The starting design was a 118-residue nanobody (VHH) modelled against an Mth938-like domain-containing protein from Gammaproteobacteria. It sat across a helix, a strand and the neighboring loops of the target, with all three CDRs taking part.

Target sequence: MQFSKEKNLDTSIRSVESGRILVGEEYISHSLVLNADEIIGRWMGPNADHTSFDQIKYILEKEPDVIIFGTGDKSVIPQRNLVFDLAKKNIGIEVMTSTAAAKTFNILISEGRNPVAIIIID

Starting nanobody: QVQLVESGGGLVQPGGSLRLSCVASGFTSSDYIQNWFRQAPGKEREFVAGVYTLSDLIYYADSVKGRFTVSRDDAKNTVYLQMNSLKPEDTGVYYCKRKDFWSGLALWGQGTQVTVSS

Backbone model:
């Protein structure tokens, strides 16, 4: 049965490994930004504790209903103003390890949500 | 049945107080964003205050900070906006908007009129 493969895009995160992540059938060895439809691009910014709203503002063009920030293996606290600026727009942001972020992202896309994930690969 | 209903608006003199309620029915998550907005006639709807329960954060527009307070009663699934030291520029229709984080269920309320008149 090939119905799922006829979508042209599969951004499910199949594994998170040291130094790389398997998205659909593609290994990626750098930090990235993705949604249900595509890999949006490489993440060139800092970890969540130093990320400003201006650095993620372009993501809003994808109209996310939630943002998931995978921080690698570290536990970090996001900038308070980042959380406020998103929450004012009814966009929640959650910060977690990259492994937890991958699992959360997969659940959200399977439920038909429109998440954007920022995943640190380190 | 999913509903978000504001109440508590009215006519009040400058310097007075009002307490708005926003009651959520059919929302099942304790993890949500619930914002208050207001709109004067002929103006765009503007952010006033809100709560993001996952981050345990309450936040305010600069124009209302120190005068307005957001609180909530989880047993009643209600978010409140206490408005003190009201000014004529606070006049408008006040709306709540809620989005549950995990389900994505999101709605606007119908609005409640607040009029501050000298």
């Amino acid at each position: 049965m090939q119905f799922s493969k006829e979508k042209n895009l599969d951004t499910s995160i199949r594994s998170v490994e040291s130094g790389r992540i398997l998205v659909g059938e593609e290994y990626i060895s750098h930090s990235l930004v993705l949604n249900a439809d595509e890999i949006i691009g490489r993440w060139m910014g800092p970890n969540a504790d130093h990320t400003s709203f201006d650095q993620i503002k372009y993501i809003l063009e994808k109209e996310p209903d939630v943002i998931i920030f995978g921080t690698g293996d570290k536990s970090v606290i996001p900038q308070r103003n980042l959380v406020f600026d998103l929450a004012k727009k009814n966009i929640g942001i959650e910060v977690m390890t990259s492994t937890a972020a991958a699992k959360t992202f997969n659940i959200l896309i399977s439920e038909g949500r429109n998440p954007v994930a920022i995943i640190i690969i380190d | 049945q999913v509903q978000l209903v504001e109440s508590g608006g009215g006519l009040v003199q400058p310097g007075g107080s009002l307490r708005l309620s926003c009651v959520a029915s059919g929302f099942t998550s304790s993890d949500y964003i619930q914002n208050w907005f207001r709109q004067a006639p002929g103006k765009e709807r503007e952010f006033v205050a809100g709560v993001y329960t996952l981050s345990d954060l309450i936040y305010y527009a600069d124009s209302v900070k120190g005068r307005f307070t957001v609180s909530r009663d989880d047993a009643k699934n209600t978010v409140y906006l206490q408005m003190n030291s009201l000014k004529p520029e606070d006049t408008g229709v006040y709306y709540c908007k809620r989005k549950d984080f995990w389900s994505g269920l999101a709605l606007w309320g119908q609005g409640t009129q607040v009029t501050v008149s000298s």

Residues are numbered sequentially along each chain, not by an antibody scheme. The binder's CDR2 residues Y52, L57 and Y59, with framework residue F47, covered the target helix carrying V83, F84, A87 and K88. CDR1 met the end of that helix and the loop after it, while CDR3 reached the target's D65, N90, E94 and R113.

A script chose each substitution and applied it to the best design so far, called the parent sequence. Every structure and binding outcome here was computed, and none was measured.

## W102→A

Variant W102→A had far lower predicted affinity for the target than the parent sequence. This CDR3 tryptophan had rested against target T104 while its backbone hydrogen-bonded to target R113. With alanine, the binder could not be placed confidently. Lost packing may have mattered in this parent sequence, but there was no reliable structure to confirm it.

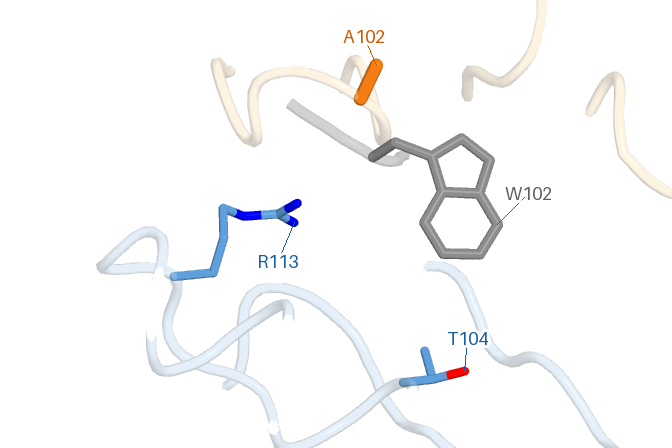
W102→A laid onto the parent's pose, with the old side chain in gray, the new one in orange, and target T104 and R113 in blue. Here and below, any dashes link polar atoms that lie close in one sampled model; the discussion ignores those that don't recur across predictions.

## G104→W

The predicted effect of G104→W was strongly unfavorable for binding. The CDR3 glycine had only grazed target R113, and the variant had no dependable binding position. Tryptophan adds bulk and restricts the backbone, and either change could have disturbed the loop.

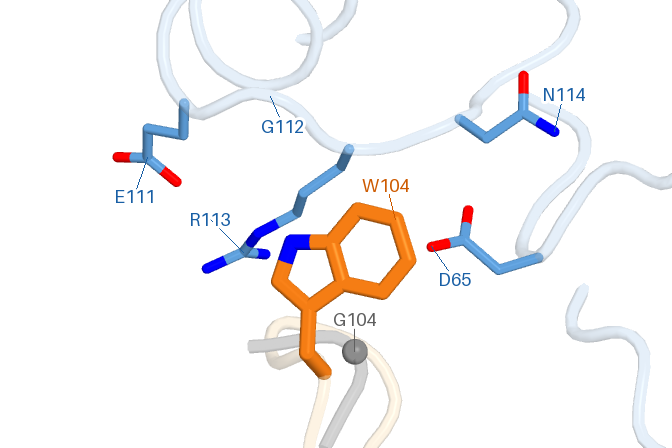
G104→W near target D65, E111, R113 and N114.

## S55→T

When S55→T was put into the binder, predicted affinity fell sharply. The serine, in CDR2, had made only glancing contact with target V83, and with threonine the complex became uncertain. So faint a contact did not explain so large a loss, though threonine's branching next to the backbone may have suited the loop poorly.

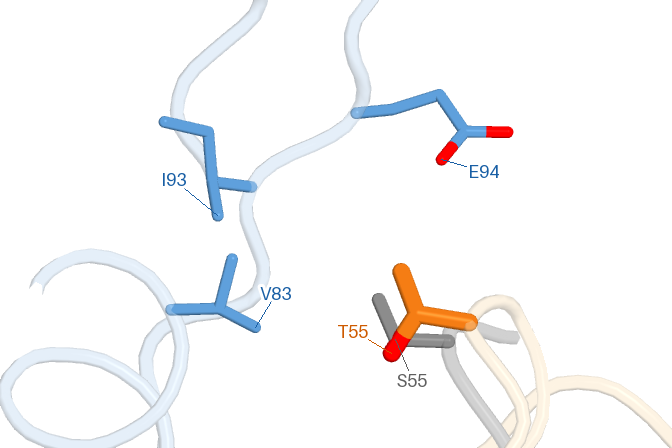
S55→T beside target V83, I93 and E94.

## G104→Y

Variant G104→Y came out far below the parent sequence in predicted affinity. Glycine's light touch on target R113 again gave way to an unreliable model. Both aromatic replacements fared alike, suggesting that this part of CDR3 needed glycine's small size or flexibility.

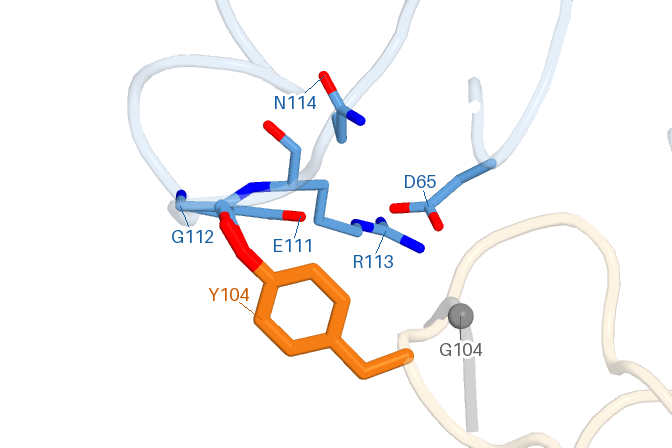
G104→Y with target D65 and the stretch from E111 to N114.

## F101→L

The substitution F101→L was computed to be very unfavorable for binding. The CDR3 phenylalanine had lain against target V66, G92 and E94, with its backbone hydrogen-bonded to target R113. The leucine variant found no convincing placement. Leucine may have given up the ring's broad contact without offering a different interaction in return.

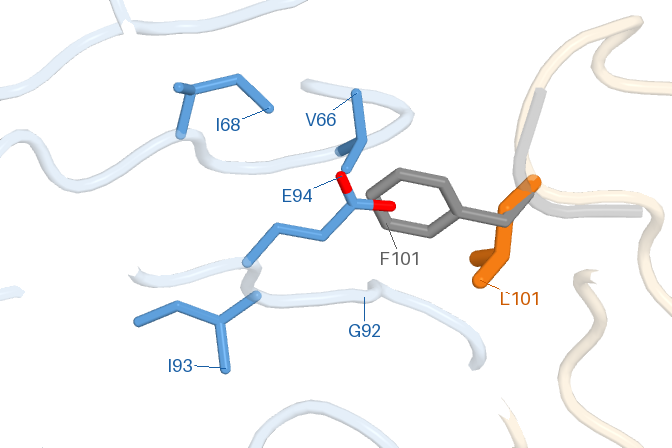
F101→L among target V66, I68, G92 and E94.

## I33→L

With I33→L in the binder, modelled affinity dropped steeply. This CDR1 isoleucine had nestled against target A87, N90 and I91, where the helix runs into a loop, and leucine left the binding position unresolved. The two side chains are the same size but branch differently, so the fit probably depended on shape.

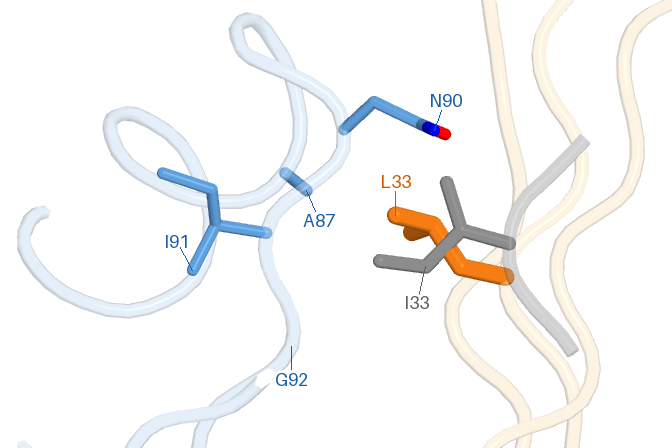
I33→L next to target A87, N90 and I91.

## K97→N

Variant K97→N had lower predicted affinity than the parent sequence. At the base of CDR3, lysine's packing against target N90 was replaced by a hydrogen bond to it, and binder N35 gained one to the same residue. However, binder K99 now lay close to target R113, bringing like charges together. That repulsion, or the lost packing, may have outweighed the new bonds.

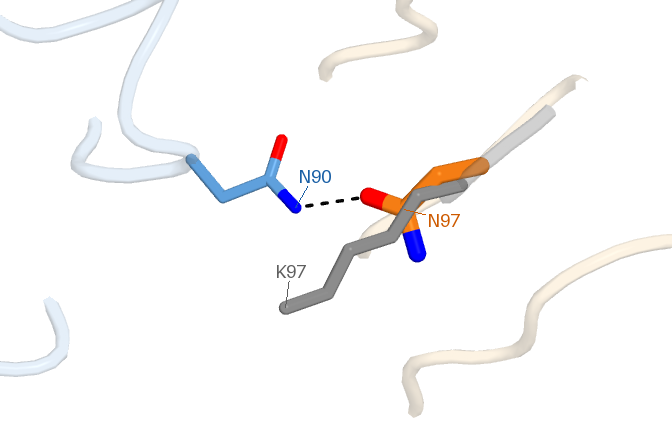
K97→N beside target N90.

## S55→L

The modelled effect of S55→L on binding was heavily unfavorable. Serine had just brushed target V83, and leucine produced no trustworthy complex. Adding hydrophobic bulk near that valine was apparently not enough, although the contacts did not reveal why it hurt.

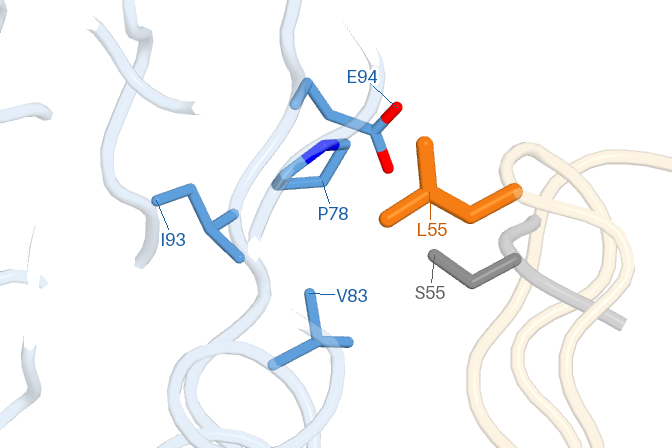
S55→L near target P78, V83, I93 and E94.

## Y59→F

When Y59→F was introduced, predicted affinity fell a long way. The CDR2 tyrosine had leaned on F84, A87 and K88 of the target helix, whereas the variant could not be positioned reliably. Phenylalanine keeps the ring and lacks only the hydroxyl, which had shown no hydrogen bond to the target. The contacts therefore left this loss unexplained.

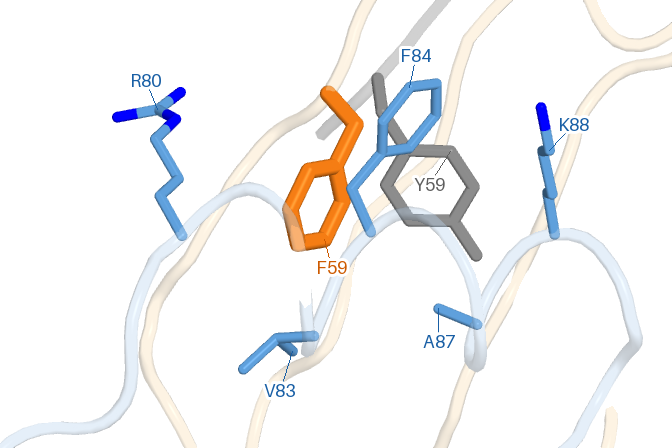
Y59→F alongside target F84, A87 and K88.

## Y52→W

Variant Y52→W was predicted to bind far more weakly than the parent sequence. This CDR2 tyrosine had fitted against target V83, A87 and G92 and hydrogen-bonded to the backbone of target I93. Tryptophan gave no credible arrangement, plausibly because it is larger and has no hydroxyl to offer. The starting design remained the parent sequence.

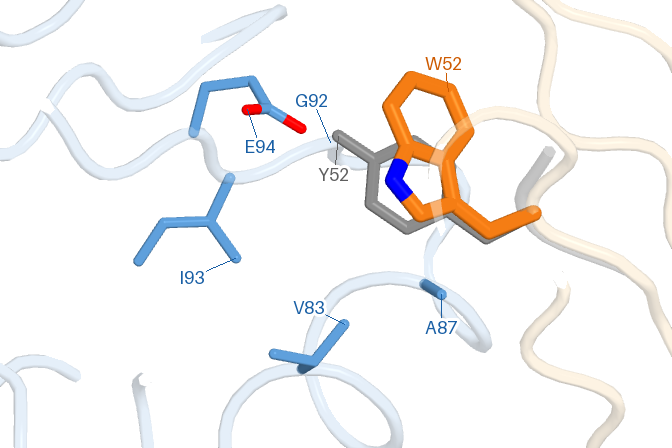
Y52→W laid onto the parent's pose, with target V83, A87, G92 and I93.

## F101→R

The predicted effect of F101→R was favorable for binding, and this variant became the parent sequence. Phenylalanine's packing against target V66, G92 and E94 was exchanged for a salt bridge with E94, while the backbone bond to target R113 survived. Elsewhere, binder N35 gained hydrogen bonds to target N90 and the backbone of target K88, and binder K99 stopped packing against N90.

Arginine is long and positively charged, which suits an acidic neighbor. That pairing probably compensated for the missing ring in a way that leucine could not.

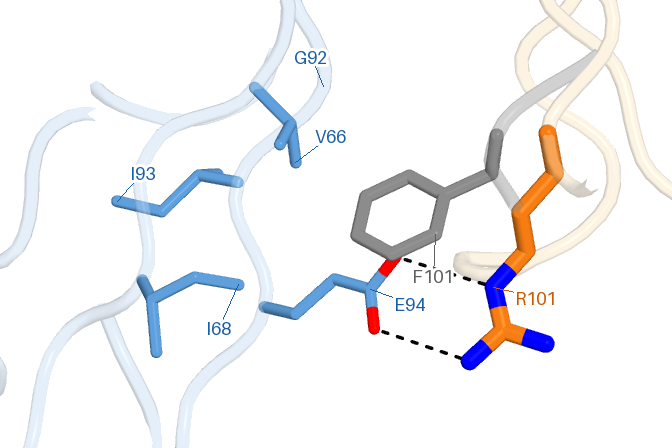
F101→R among target V66, I68, G92 and E94.

## W102→A alongside R101

When W102→A was put into the binder carrying R101, predicted affinity rose, and the substitution was kept. In this parent sequence, the tryptophan's only contact was its backbone hydrogen bond to target R113, which alanine preserved.

The same substitution had been very costly in the starting design, where the ring touched target T104. With R101 next door, the loop may have been anchored well enough to make that bulk unnecessary.

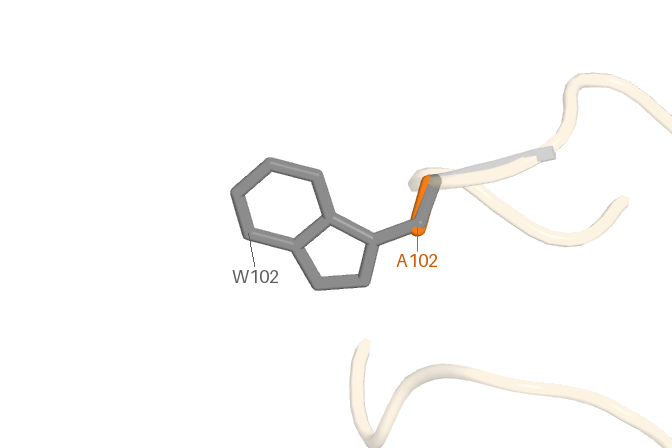
W102→A, with no target residue close enough to be drawn.

## Y59→E

Variant Y59→E showed far lower computed affinity than the parent sequence. Tyrosine had covered target F84, A87 and K88, and glutamate left the complex in doubt. A negative charge could in principle pair with K88, but it was probably a poor replacement for a ring on this largely nonpolar surface.

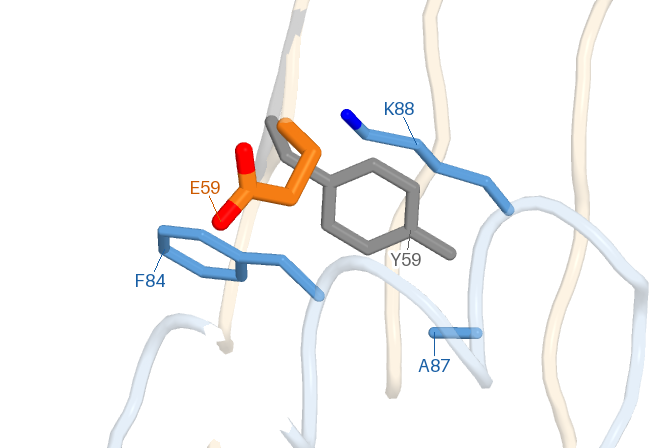
Y59→E laid onto the parent's pose, beside target F84, A87 and K88.

## K99→R

The substitution K99→R was predicted to be highly unfavorable for binding. The CDR3 lysine had hydrogen-bonded to the backbones of target D65 and N90, and with arginine no reliable binding mode emerged. The charge was unchanged, so lysine's compact tip may have fitted between those loops better than arginine's broad, flat one.

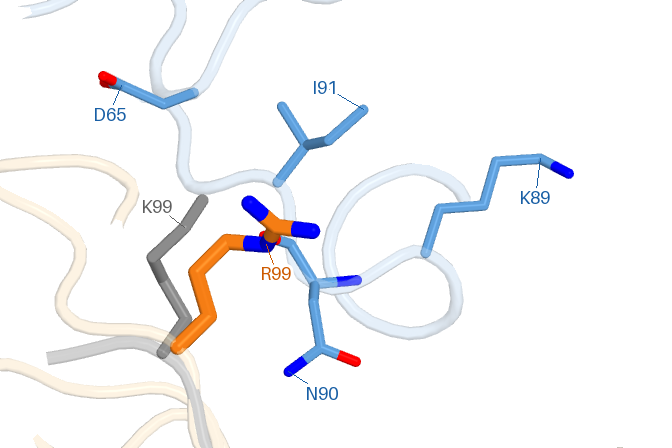
K99→R laid onto the parent's pose, with target D65, K89, N90 and I91.

## L54→P

Once L54→P was in the binder, expected affinity dropped sharply. The CDR2 leucine had rested on target E94, whereas proline made no consistent target contact. Binder R101 also lost its backbone hydrogen bond to target R113. Proline's rigid ring may have reshaped CDR2 enough to shift other parts of the interface.

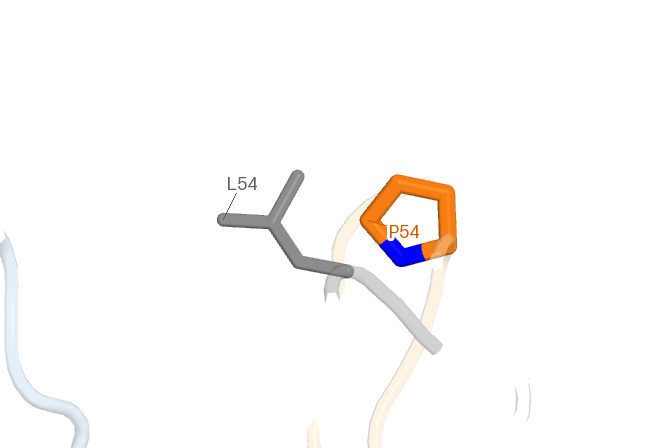
L54→P with the old binder laid onto the new pose, and no target residue near enough to be drawn.

## S55→Y

Variant S55→Y had higher predicted affinity than the parent sequence and replaced it. Where serine had scarcely reached target V83, tyrosine packed against target P78 and V83 and hydrogen-bonded to the backbone of target I93. Binder R101 also added packing against target E94.

Tyrosine offers a flat ring with a hydroxyl at its far end. That combination may explain the contrast with threonine, which lacks the reach, and leucine, which lacks the polar tip.

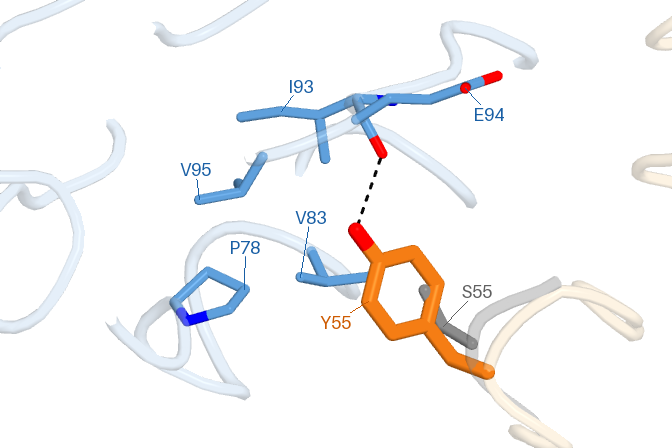
S55→Y with target P78, V83 and I93.

## S103→T

The predicted effect of S103→T was about neutral for binding, so the parent sequence was retained. Both residues hydrogen-bonded to target R113 through the CDR3 backbone, which probably made the extra methyl group unimportant.

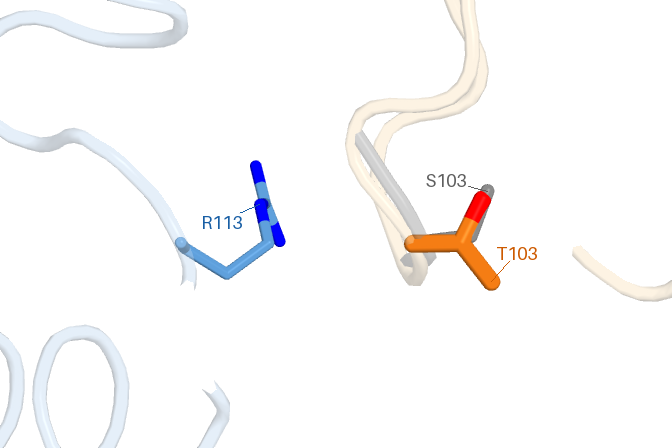
S103→T next to target R113.

## The resulting design and what the target favors

The best design carried S55→Y/F101→R/W102→A and was predicted to bind far better than the start, with a confidently modelled interface.

Final nanobody: QVQLVESGGGLVQPGGSLRLSCVASGFTSSDYIQNWFRQAPGKEREFVAGVYTLYDLIYYADSVKGRFTVSRDDAKNTVYLQMNSLKPEDTGVYYCKRKDRASGLALWGQGTQVTVSS

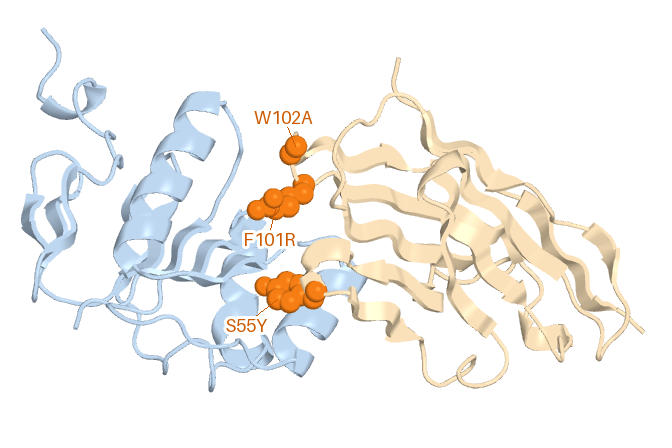
The whole final complex, with the target in pale blue, the binder in pale orange, and the side chains from S55→Y/F101→R/W102→A as orange spheres.

The predictions favor a binder that covers the target helix from V83 to K88 with closely fitted side chains and hydrogen-bonds to the target backbone nearby. Tyrosines at binder positions 52 and 55 did both, each contacting target V83 and I93. The models also preferred tyrosine at binder position 59, isoleucine at 33 and leucine at 54.

In CDR3, they favor arginine at 101 to pair with target E94, lysine at 99 to reach the backbones of target D65 and N90, and lysine at 97 against N90. Binder positions 101 to 103 held target R113 through their backbone. Serine or threonine served at 103, while alanine at 102 was favored only once R101 was present.

The predictions argue against aromatic bulk at binder position 104, proline at 54, glutamate at 59, and threonine or leucine at 55. They also warn against assuming that similar residues are interchangeable here: I33→L, Y52→W, Y59→F and K99→R each brought a large predicted loss.